The starting design was a 115-residue nanobody with no settled position on its target, a DNA-binding protein from Bacillales: the model could not place the two together with confidence. All structures here were computed, and the effect of each replacement was inferred from those predictions rather than measured.

Target sequence: MKIKITKSGMKKDEGFFRTEFGEGRGIWCGAPVEPDTETDVEFELSELLMRWVDILPVPTSEFNTRLEGDKVVFTGVLENIEEDGTGFLRIGEGLVMFECLGEPMALGVFVEVQVRNVSIYPLSI

Starting nanobody: QLQLVESGGGLVQAGGSMRLSCAASRNVKVLIWGWHRQAPGKQRELVAKILSRSTYYADSVKGRFTISRDNTKNTVYLQMNSLKVEDTAVYYCAAQLSLPSEAYWGQGTQVTVSS

Here is the predicted structure of the unmutated complex.
Amino acid sequence: MKIKITKSGMKKDEGFFRTEFGEGRGIWCGAPVEPDTETDVEFELSELLMRWVDILPVPTSEFNTRLEGDKVVFTGVLENIEEDGTGFLRIGEGLVMFECLGEPMALGVFVEVQVRNVSIYPLSI
Amino acid sequence: QLQLVESGGGLVQAGGSMRLSCAASRNVKVLIWGWHRQAPGKQRELVAKILSRSTYYADSVKGRFTISRDNTKNTVYLQMNSLKVEDTAVYYCAAQLSLPSEAYWGQGTQVTVSS
């Protein structure tokens, strides 16, 4: 997913970012970049997410990234959940990887995923 | 220590087909598999990548090359059809893991397309 880091946050290496679909906040885990440099990244959500609590179906068909208080909210297609609970959320052509538990959810539908902690890694391949 | 092992390269006539394979040396969760290539005297370029079920192809290979993965074998494939002399290069397998994020590269396999 392509993003721009727009400004520093309050925590070490924390940055606010903008995507094609809105804005967010996370910890930059790469070499420093100049502000507003477009970088292709992956997002890692290291929190263990609970389906039907942290991941909820939504009636929209639009991708989104936004801030809500102390959380970052990703809206996209729940593309897959592997049998070990590894989940993949698609946002445009980008992919967000996470671990989850809870009751089964339908795949291929739009969901919101809410988290407090986002790690941002520049793609090296 | 993770190693990526490529196989399937060699000599092929223009218009021919070839399938490359790349296997991880242990069971790992791969976020992104990629194939890159480097022609003599040129910079390494992305050929194709696969994220879960989403695929990307360089314009020069669209419609001719197909990337696929088999998670049960920790393996990625590149099916190359309608090969051209300009496809001659060393082809490198790449994998980006998640949690933690880390990238690995294979040693490369030579593909030579003769006219």
């Amino acid at each position: 997913m392509k993003i721009k880091i727009t400004k520093s946050g309050m925590k070490k290496d924390e940055g606010f970012f903008r995507t094609e679909f809105g804005e967010g906040r996370g910890i930059w885990c790469g070499a420093p970049v100049e502000p507003d440099t477009e970088t292709d990244v992956e997002f890692e959500l290291s929190e263990l997410l609970m389906r039907w609590v942290d991941i909820l179906p939504v009636p929209t068909s639009e991708f989104n990234t936004r801030l809500e208080g102390d959380k970052v909210v990703f809206t996209g297609v729940l593309e897959n959940i592997e049998e070990d609970g590894t989940g993949f959320l698609r946002i445009g052509e980008g992919l967000v990887m996470f671990e989850c538990l809870g009751e089964p959810m339908a795949l291929g539908v739009f969901v919101e995923v809410q988290v407090r902690n986002v790690s941002i890694y520049p793609l090296s391949i | 220590q993770l190693q990526l092992v490529e196989s399937g390269g060699g000599l092929v006539q223009a218009g021919g087909s070839m399938r490359l394979s790349c296997a991880a040396s242990r069971n790992v969760k791969v976020l992104i598999w990629g194939w890159h290539r480097q022609a003599p005297g040129k910079q390494r370029e992305l050929v194709a990548k696969i994220l879960s079920r989403s695929t990307y192809y360089a314009d020069s290979v669209k419609g001719r090359f197909t990337i696929s993965r088999d998670n049960t074998k920790n393996t990625v494939y590149l099916q190359m059809n309608s090969l051209k002399v300009e496809d001659t290069a060393v082809y490198y397998c790449a994998a980006q893991l998640s949690l933690p994020s880390e990238a690995y590269w294979g040693q490369g396999t030579q593909v030579t397309v003769s006219s």

Residues are numbered sequentially along each chain, without an antibody numbering scheme, and every replacement was made in the nanobody.

The first candidate carried Pro100→Arg in CDR3, and it was predicted to bind far better. With no reliable starting pose, there were no proline contacts to compare, but the new arginine lay against target Tyr121 and hydrogen-bonded to it. Proline restricts the backbone, so the gain may have come from freeing the loop as well as from adding a long side chain. This became the working design.

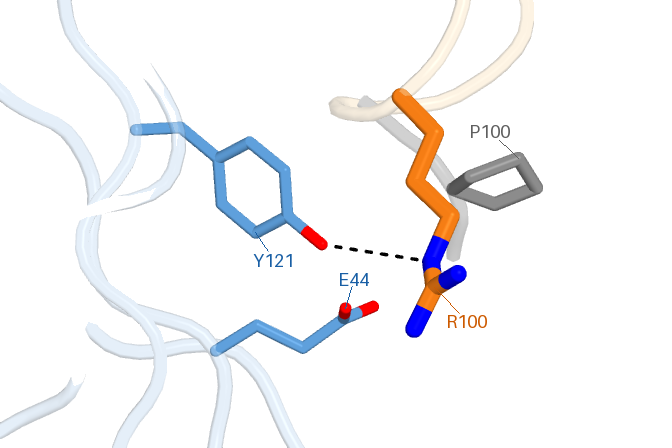
Pro100→Arg near target Glu44 and Tyr121, with the old side chain in gray, the new one in orange and target residues in blue. The close-ups each come from a single predicted structure, whose polar contacts are dashed; the text counts only contacts that most of the models share.

Leu51→Ile + Leu99→Phe had a positive predicted effect. In CDR2, isoleucine rested on target Phe88 and Leu95 just as leucine had, while the neighboring binder Ser52 gained a hydrogen bond to target Glu82. In CDR3, phenylalanine kept the contacts with target Glu42, Met97 and Tyr121 and also reached Phe43. An aromatic ring plausibly suited a site lined by methionine and tyrosine, though this pair alone could not show which replacement helped. Both were carried forward.

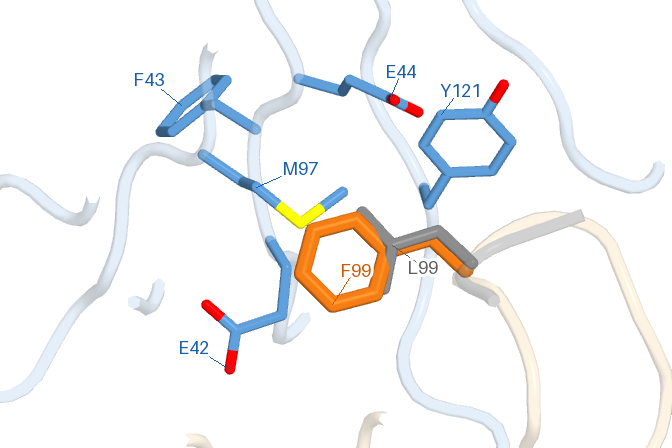
Leu99→Phe among target Glu42, Phe43, Glu44, Met97 and Tyr121.

Tyr56→His, in CDR2, was predicted to be tolerated, with no real gain or loss. Either ring only grazed target Glu93, so there was little interaction for the exchange to alter. The working design kept its tyrosine.

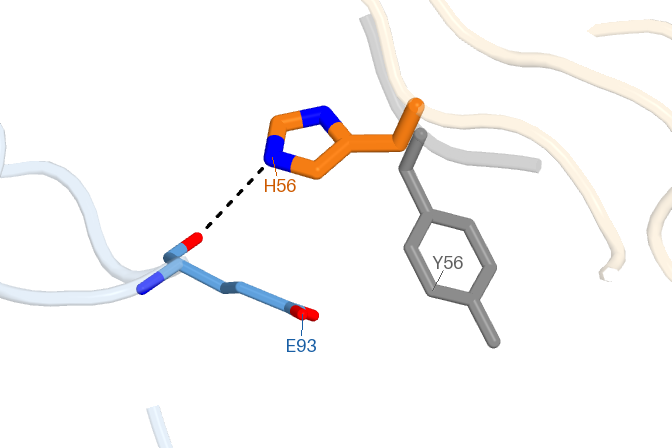
Tyr56→His beside target Glu93.

With Ser52→Asp + Ala94→Ser, the nanobody was far less likely to bind, by the model. Ser52 had hydrogen-bonded to target Asn80 and Glu82 while touching Phe88, and Ala94 in CDR3 had sat against target Ile125. Afterward the complex had no dependable pose. A negative charge next to Glu82 may have been repelled, and a hydroxyl may have suited the nonpolar Ile125 poorly, but the two effects could not be separated. Neither replacement was kept.

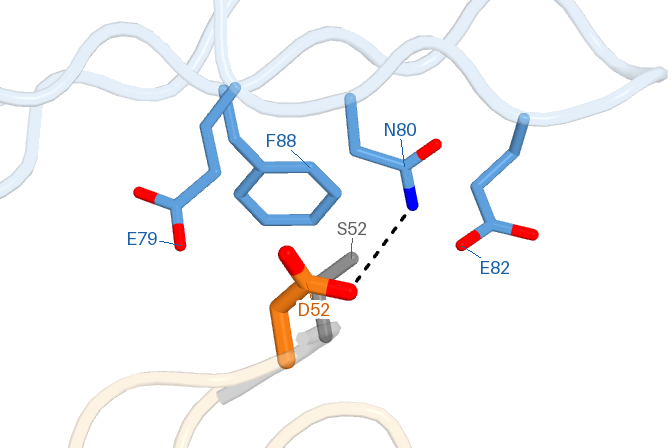
Ser52→Asp with target Glu79, Asn80, Glu82 and Phe88.

Arg53→Tyr + Gln96→Tyr was predicted to be very damaging. In CDR2, Arg53 had leaned on target Asn80, which tyrosine hardly reached. In CDR3, Gln96 had hydrogen-bonded to target Ser124, whereas tyrosine lay against Ile125. Binder Leu46 also met that isoleucine, while binder Ala94 left it and Phe99 left target Phe43. The rings may have shifted how the nanobody sat, and the pair was dropped.

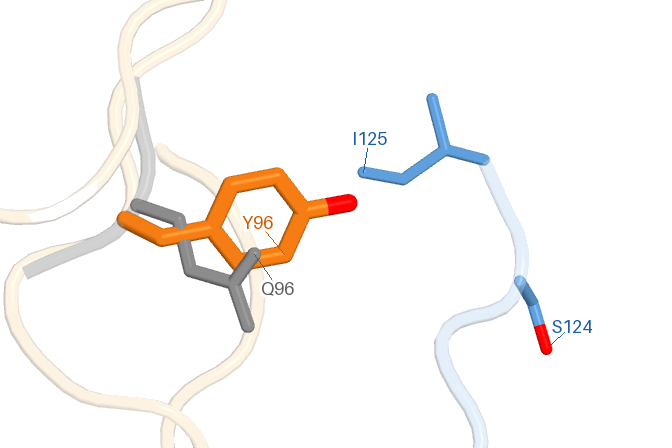
Gln96→Tyr next to target Ser124 and Ile125.

Ile32→Val + Trp33→Phe, both in CDR1, was expected to enhance affinity. Valine preserved the contact with target Ile125. Tryptophan had only brushed that residue, and phenylalanine made no lasting contact with the target. Elsewhere, binder Tyr56 settled onto target Leu95, and binder Phe99 lost target Phe43. These contacts did not readily explain the gain, although smaller side chains may have let the loops sit more comfortably. Both replacements entered the working design.

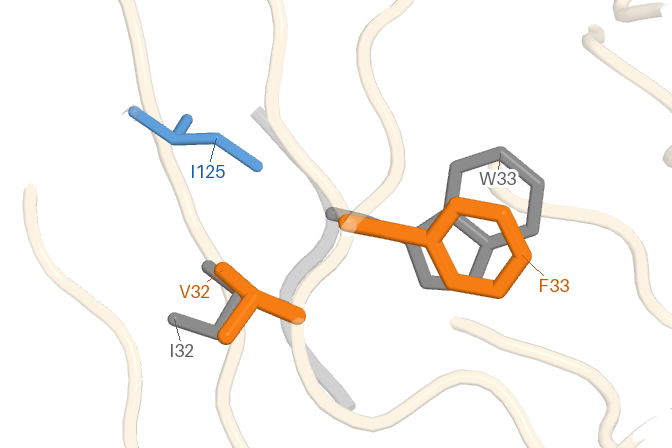
Ile32→Val + Trp33→Phe near target Ile125.

For Leu31→Pro + Ala103→Thr, the predicted effect was strongly negative. Leu31 in CDR1 had covered target Phe88 and Met97, but proline scarcely reached Phe88. Threonine in CDR3 gave up alanine's contact with target Ile125, as did binder Val32 and His36, and binder Ser52 lost its bond to target Glu82. New links from binder Phe99 and Arg100 to target Glu44, including a salt bridge, apparently could not offset the lost nonpolar packing. The candidate was set aside.

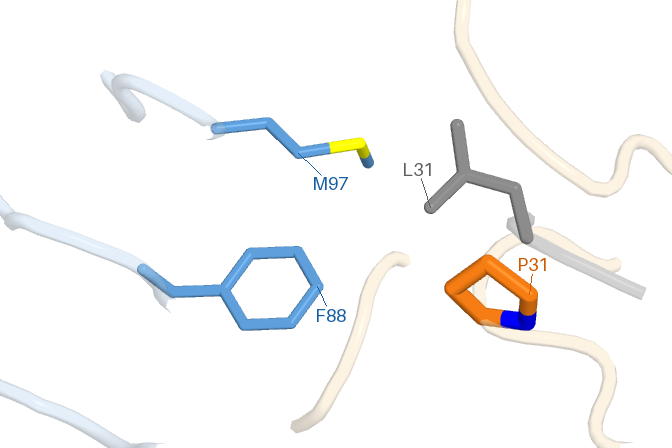
Leu31→Pro beside target Phe88 and Met97.

The candidate with Ile51→Leu + Ser52→Gly was predicted to bind far worse. Leucine still met target Phe88 and Leu95 and added Glu42. Glycine, lacking a hydroxyl, lost the hydrogen bonds to target Asn80 and Glu82 and was left skimming Glu82 and Phe88. Other binder contacts with target Leu95 and Ile125 fell away too. Removing a polar anchor and loosening the CDR2 backbone probably contributed, and the working design stayed as it was.

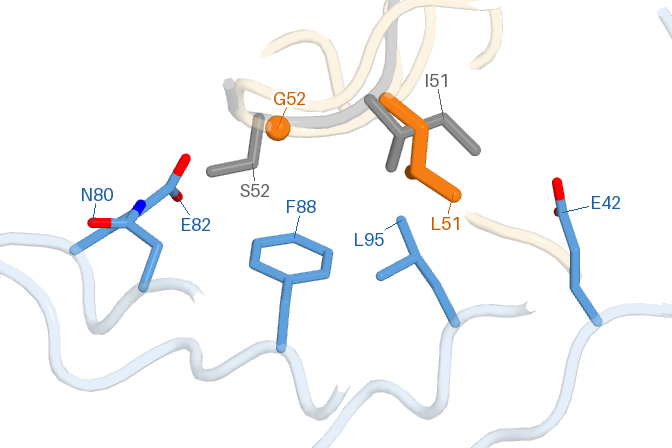
Ile51→Leu + Ser52→Gly among target Glu42, Asn80, Glu82, Phe88 and Leu95.

Leu31→Asp + Lys49→Pro was expected to reduce affinity sharply. Aspartate abandoned leucine's packing against target Phe88 and Met97, retaining only a faint touch on the methionine. Lys49 in CDR2 had formed a salt bridge with target Glu42, while proline merely brushed Ile125. Binder Lys29 and Tyr56 lost hydrogen bonds, and new contacts, such as a salt bridge from binder Lys62 to target Glu93, did not compensate. Putting charge on a greasy patch and breaking a charge pair were both plausible causes. Neither replacement was retained.

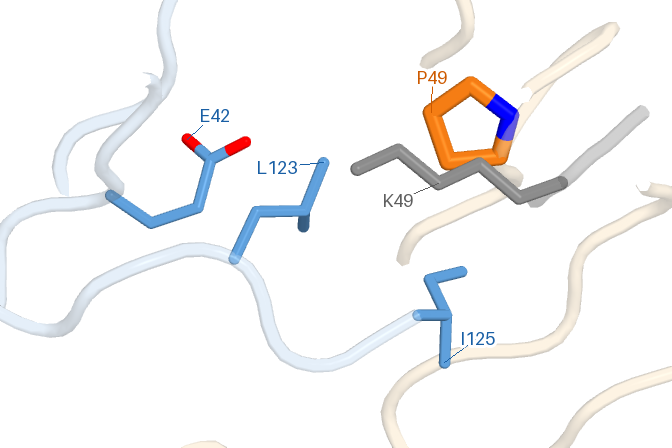
Lys49→Pro with target Glu42, Leu123 and Ile125.

Gln96→Leu + Phe99→Leu made the nanobody less likely to bind, by the model. Leu96 stayed against target Ile125 but could not supply glutamine's hydrogen bond to Ser124. Leu99 touched target Glu42, Met97 and Tyr121 as phenylalanine had, perhaps less snugly. Binder Arg100 gained a salt bridge to target Glu44, but binder Tyr56 and Ala103 came off target Leu95 and Ile125, respectively. The pair was discarded.

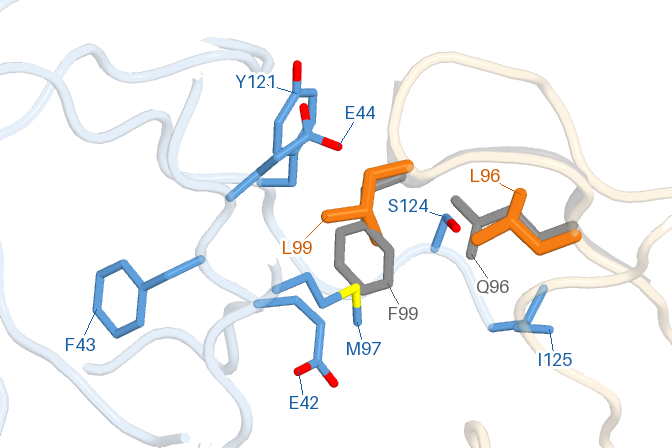
Gln96→Leu + Phe99→Leu near target Glu42, Met97, Tyr121, Ser124 and Ile125.

Tyr56→Thr had an essentially neutral predicted effect. In this working design, tyrosine hydrogen-bonded to the backbone of target Glu93 and lay across Glu93 and Leu95, whereas threonine held no consistent contact. Binder Lys49 picked up target Ile125, and binder Ile51 picked up target Glu42, which may have compensated. Tyrosine stayed, though its contacts appeared dispensable.

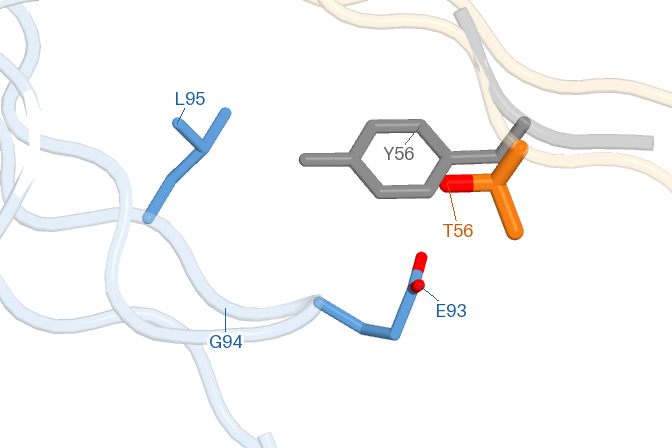
Tyr56→Thr beside target Glu93, Gly94 and Leu95.

On its own, Ile51→Leu was predicted to be damaging. Both isomers sat on target Phe88 and Leu95, but with leucine, binder Tyr56 lost its bond to target Glu93 and its packing on Leu95, and binder Gln96 slipped off target Ile125. Isoleucine branches closer to the backbone, and that shape may have positioned CDR2 better. It remained in the working design.

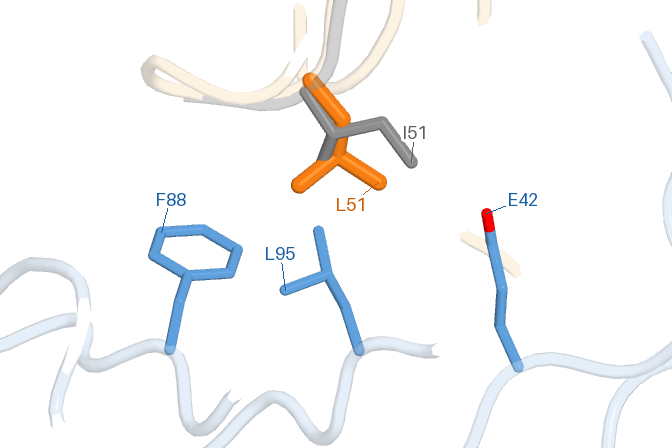
Ile51→Leu with target Glu42, Phe88 and Leu95.

A large drop in affinity was expected from Ile51→Tyr + Ala95→Ile. Tyrosine kept target Leu95 but lost Phe88, while position 95 in CDR3 only grazed target Ile125 before and after. Binder Ser54 and Tyr56 left target Leu95, and at target Ile125, binder Trp105 came into contact as Ala103 withdrew. Extra bulk at either position could have disturbed the fit, and both replacements were rejected.

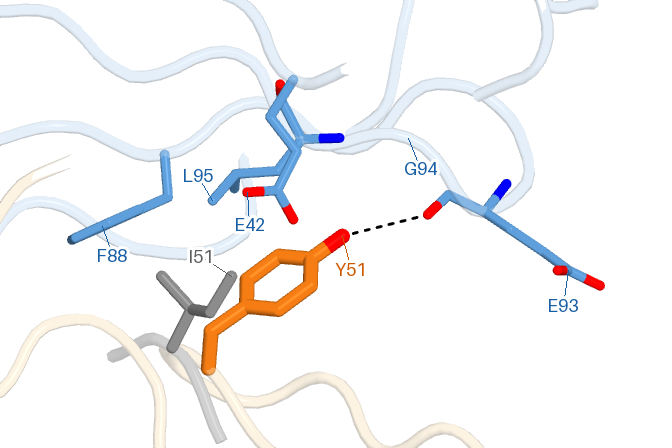
Ile51→Tyr among target Glu42, Phe88, Glu93, Gly94 and Leu95.

Ile51→Leu + Arg100→Ser gave a candidate predicted to bind worse. Leucine again retained target Phe88 and Leu95, and serine touched target Tyr121 without arginine's hydrogen bond. Binder Gln96 and Ala103 both lost their packing against target Ile125. Since Ile51→Leu alone had brought a comparable setback, serine could not clearly be blamed. Neither was adopted.

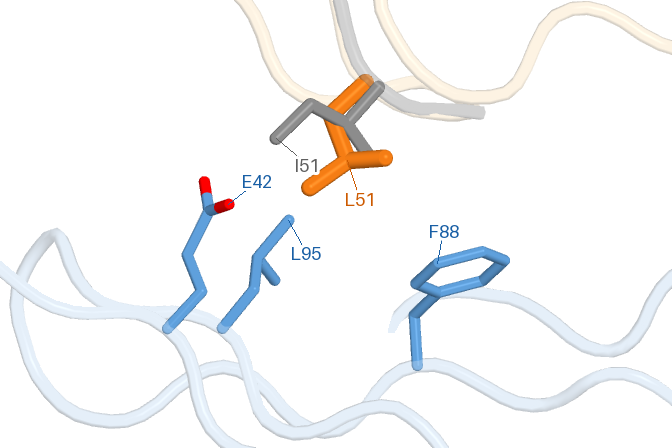
Ile51→Leu next to target Glu42, Phe88 and Leu95.

The predicted effect of Arg100→Pro was strongly negative. Proline still rested on target Tyr121 but made no hydrogen bond, and the losses spread: binder Lys29 lost its bond to target Thr86, and binder His36 and Ser54 parted from target Ile125 and Leu95, respectively. Such distant changes suggested that a constrained CDR3 altered the seating of the whole nanobody. Arginine was kept.

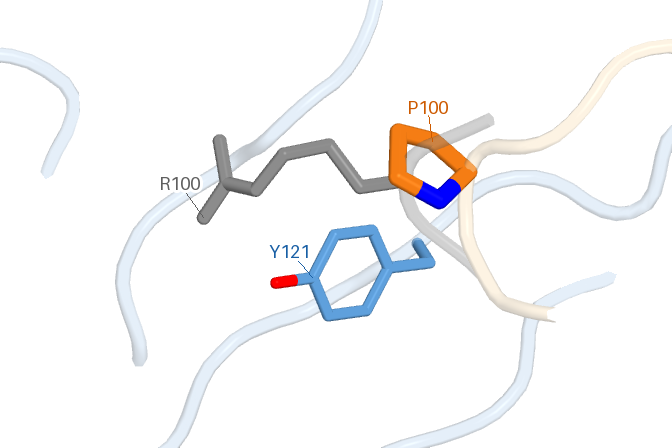
Arg100→Pro beside target Tyr121.

By the model, Gln96→Phe + Phe99→Trp left the nanobody far less likely to bind. Phe96 kept target Ile125 but lost the hydrogen bond to Ser124, and Trp99 kept target Glu42 and Tyr121 but lost Met97. Binder Val32, Ala94 and Ala103 all separated from target Ile125, as though the larger rings had crowded the site. The working design was unchanged.

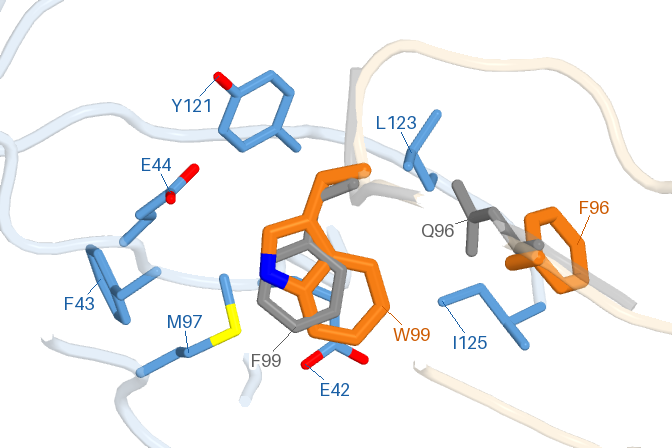
Gln96→Phe + Phe99→Trp among target Glu42, Met97, Tyr121, Leu123 and Ile125.

Arg100→Met was predicted to be tolerated, performing about as well as the working design. Methionine lay along target Tyr121 as arginine had, but without the hydrogen bond. This implied that neither that bond nor the positive charge was essential, and that the earlier gain owed more to exchanging proline for a flexible residue. Arginine stayed in place.

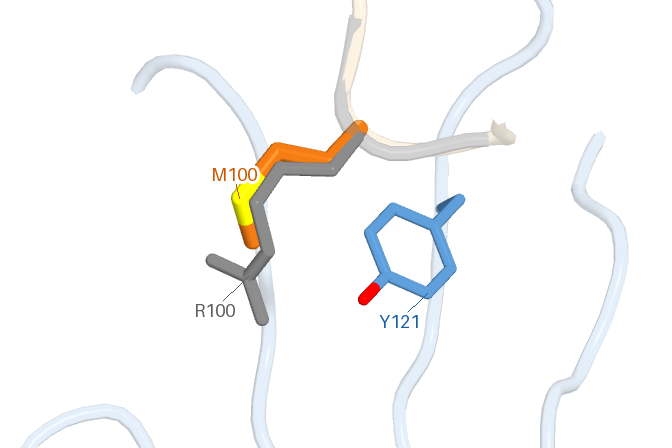
Arg100→Met next to target Tyr121.

Arg53→Ser left the expected affinity about the same. Arginine had hydrogen-bonded to the backbone of target Glu79 and rested on Asn80, while serine made only glancing contact with Asn80. Those interactions seemed to add little, perhaps because holding a long, flexible side chain still has its own cost. The replacement was not taken up.

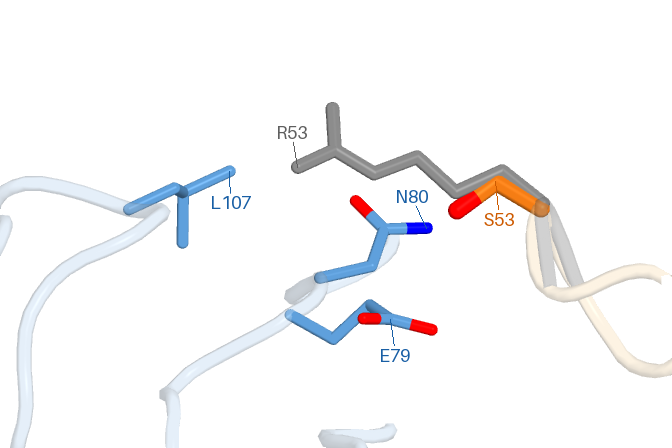
Arg53→Ser with target Glu79, Asn80 and Leu107.

Val32→Ile + Gln96→Ala was predicted to make no appreciable difference. Both positions stayed in contact with target Ile125. The hydrogen bond to target Ser124 disappeared, and binder Phe99 regained target Phe43. Unless the two replacements offset each other, neither glutamine's bond nor the smaller valine was crucial. The working design kept Val32 and Gln96.

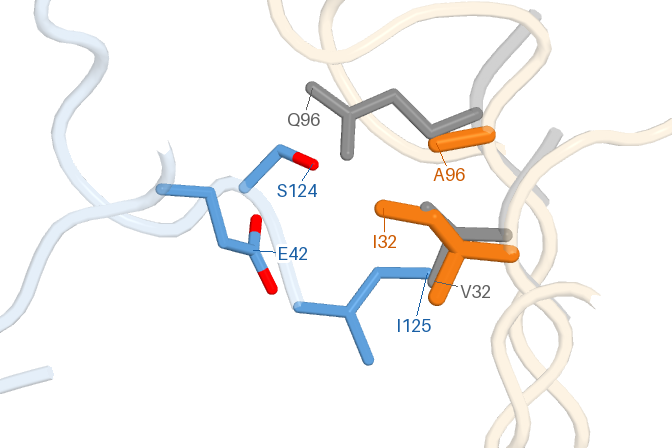
Val32→Ile + Gln96→Ala near target Glu42, Ser124 and Ile125.

The best design overall combined Ile32→Val + Trp33→Phe + Leu51→Ile + Leu99→Phe + Pro100→Arg. It had a confidently modelled interface and was predicted to bind far better than the starting nanobody.

Final nanobody: QLQLVESGGGLVQAGGSMRLSCAASRNVKVLVFGWHRQAPGKQRELVAKIISRSTYYADSVKGRFTISRDNTKNTVYLQMNSLKVEDTAVYYCAAQLSFRSEAYWGQGTQVTVSS

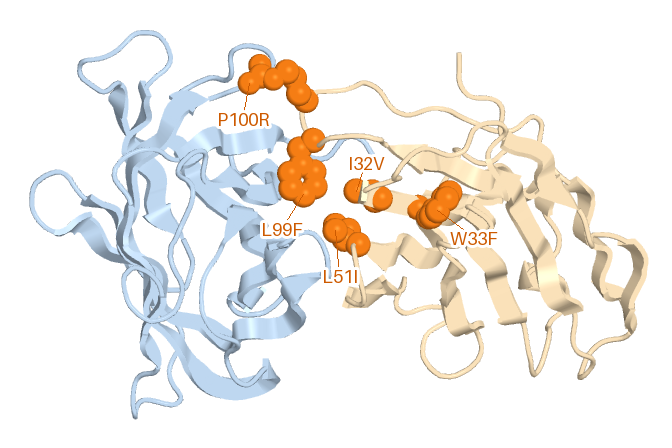
The final complex, with the target in pale blue, the binder in pale orange and side chains that differ from the start as orange spheres.

For this target, the predictions favored well-fitted nonpolar side chains over target Phe88, Leu95, Met97 and Tyr121. The binder supplied them through Leu31, Ile51 and Phe99. The evidence was most direct at position 51, where even leucine did worse than isoleucine. At binder position 100, a flexible arginine or methionine against target Tyr121 served about equally well. The target's terminal Ile125 was cradled by binder Val32, Ala94, Gln96, Ala103 and the framework residue His36, and modest side chains seemed to suit that pocket.

Around this core, the favored design matched an acidic target surface with polar partners. Binder Lys49 paired with target Glu42, binder Lys29 paired with target Glu82 and Asp84, and the small, neutral Ser52 hydrogen-bonded to target Asn80 and Glu82. Binder positions 53 and 56 were forgiving despite their visible contacts.

The predictions argued most clearly against proline at binder position 100. They also disfavored proline or aspartate at 31, proline at 49, tyrosine at 51, aspartate or glycine at 52, aromatic rings at 96 and tryptophan at 99, although each of these was seen only alongside a second replacement.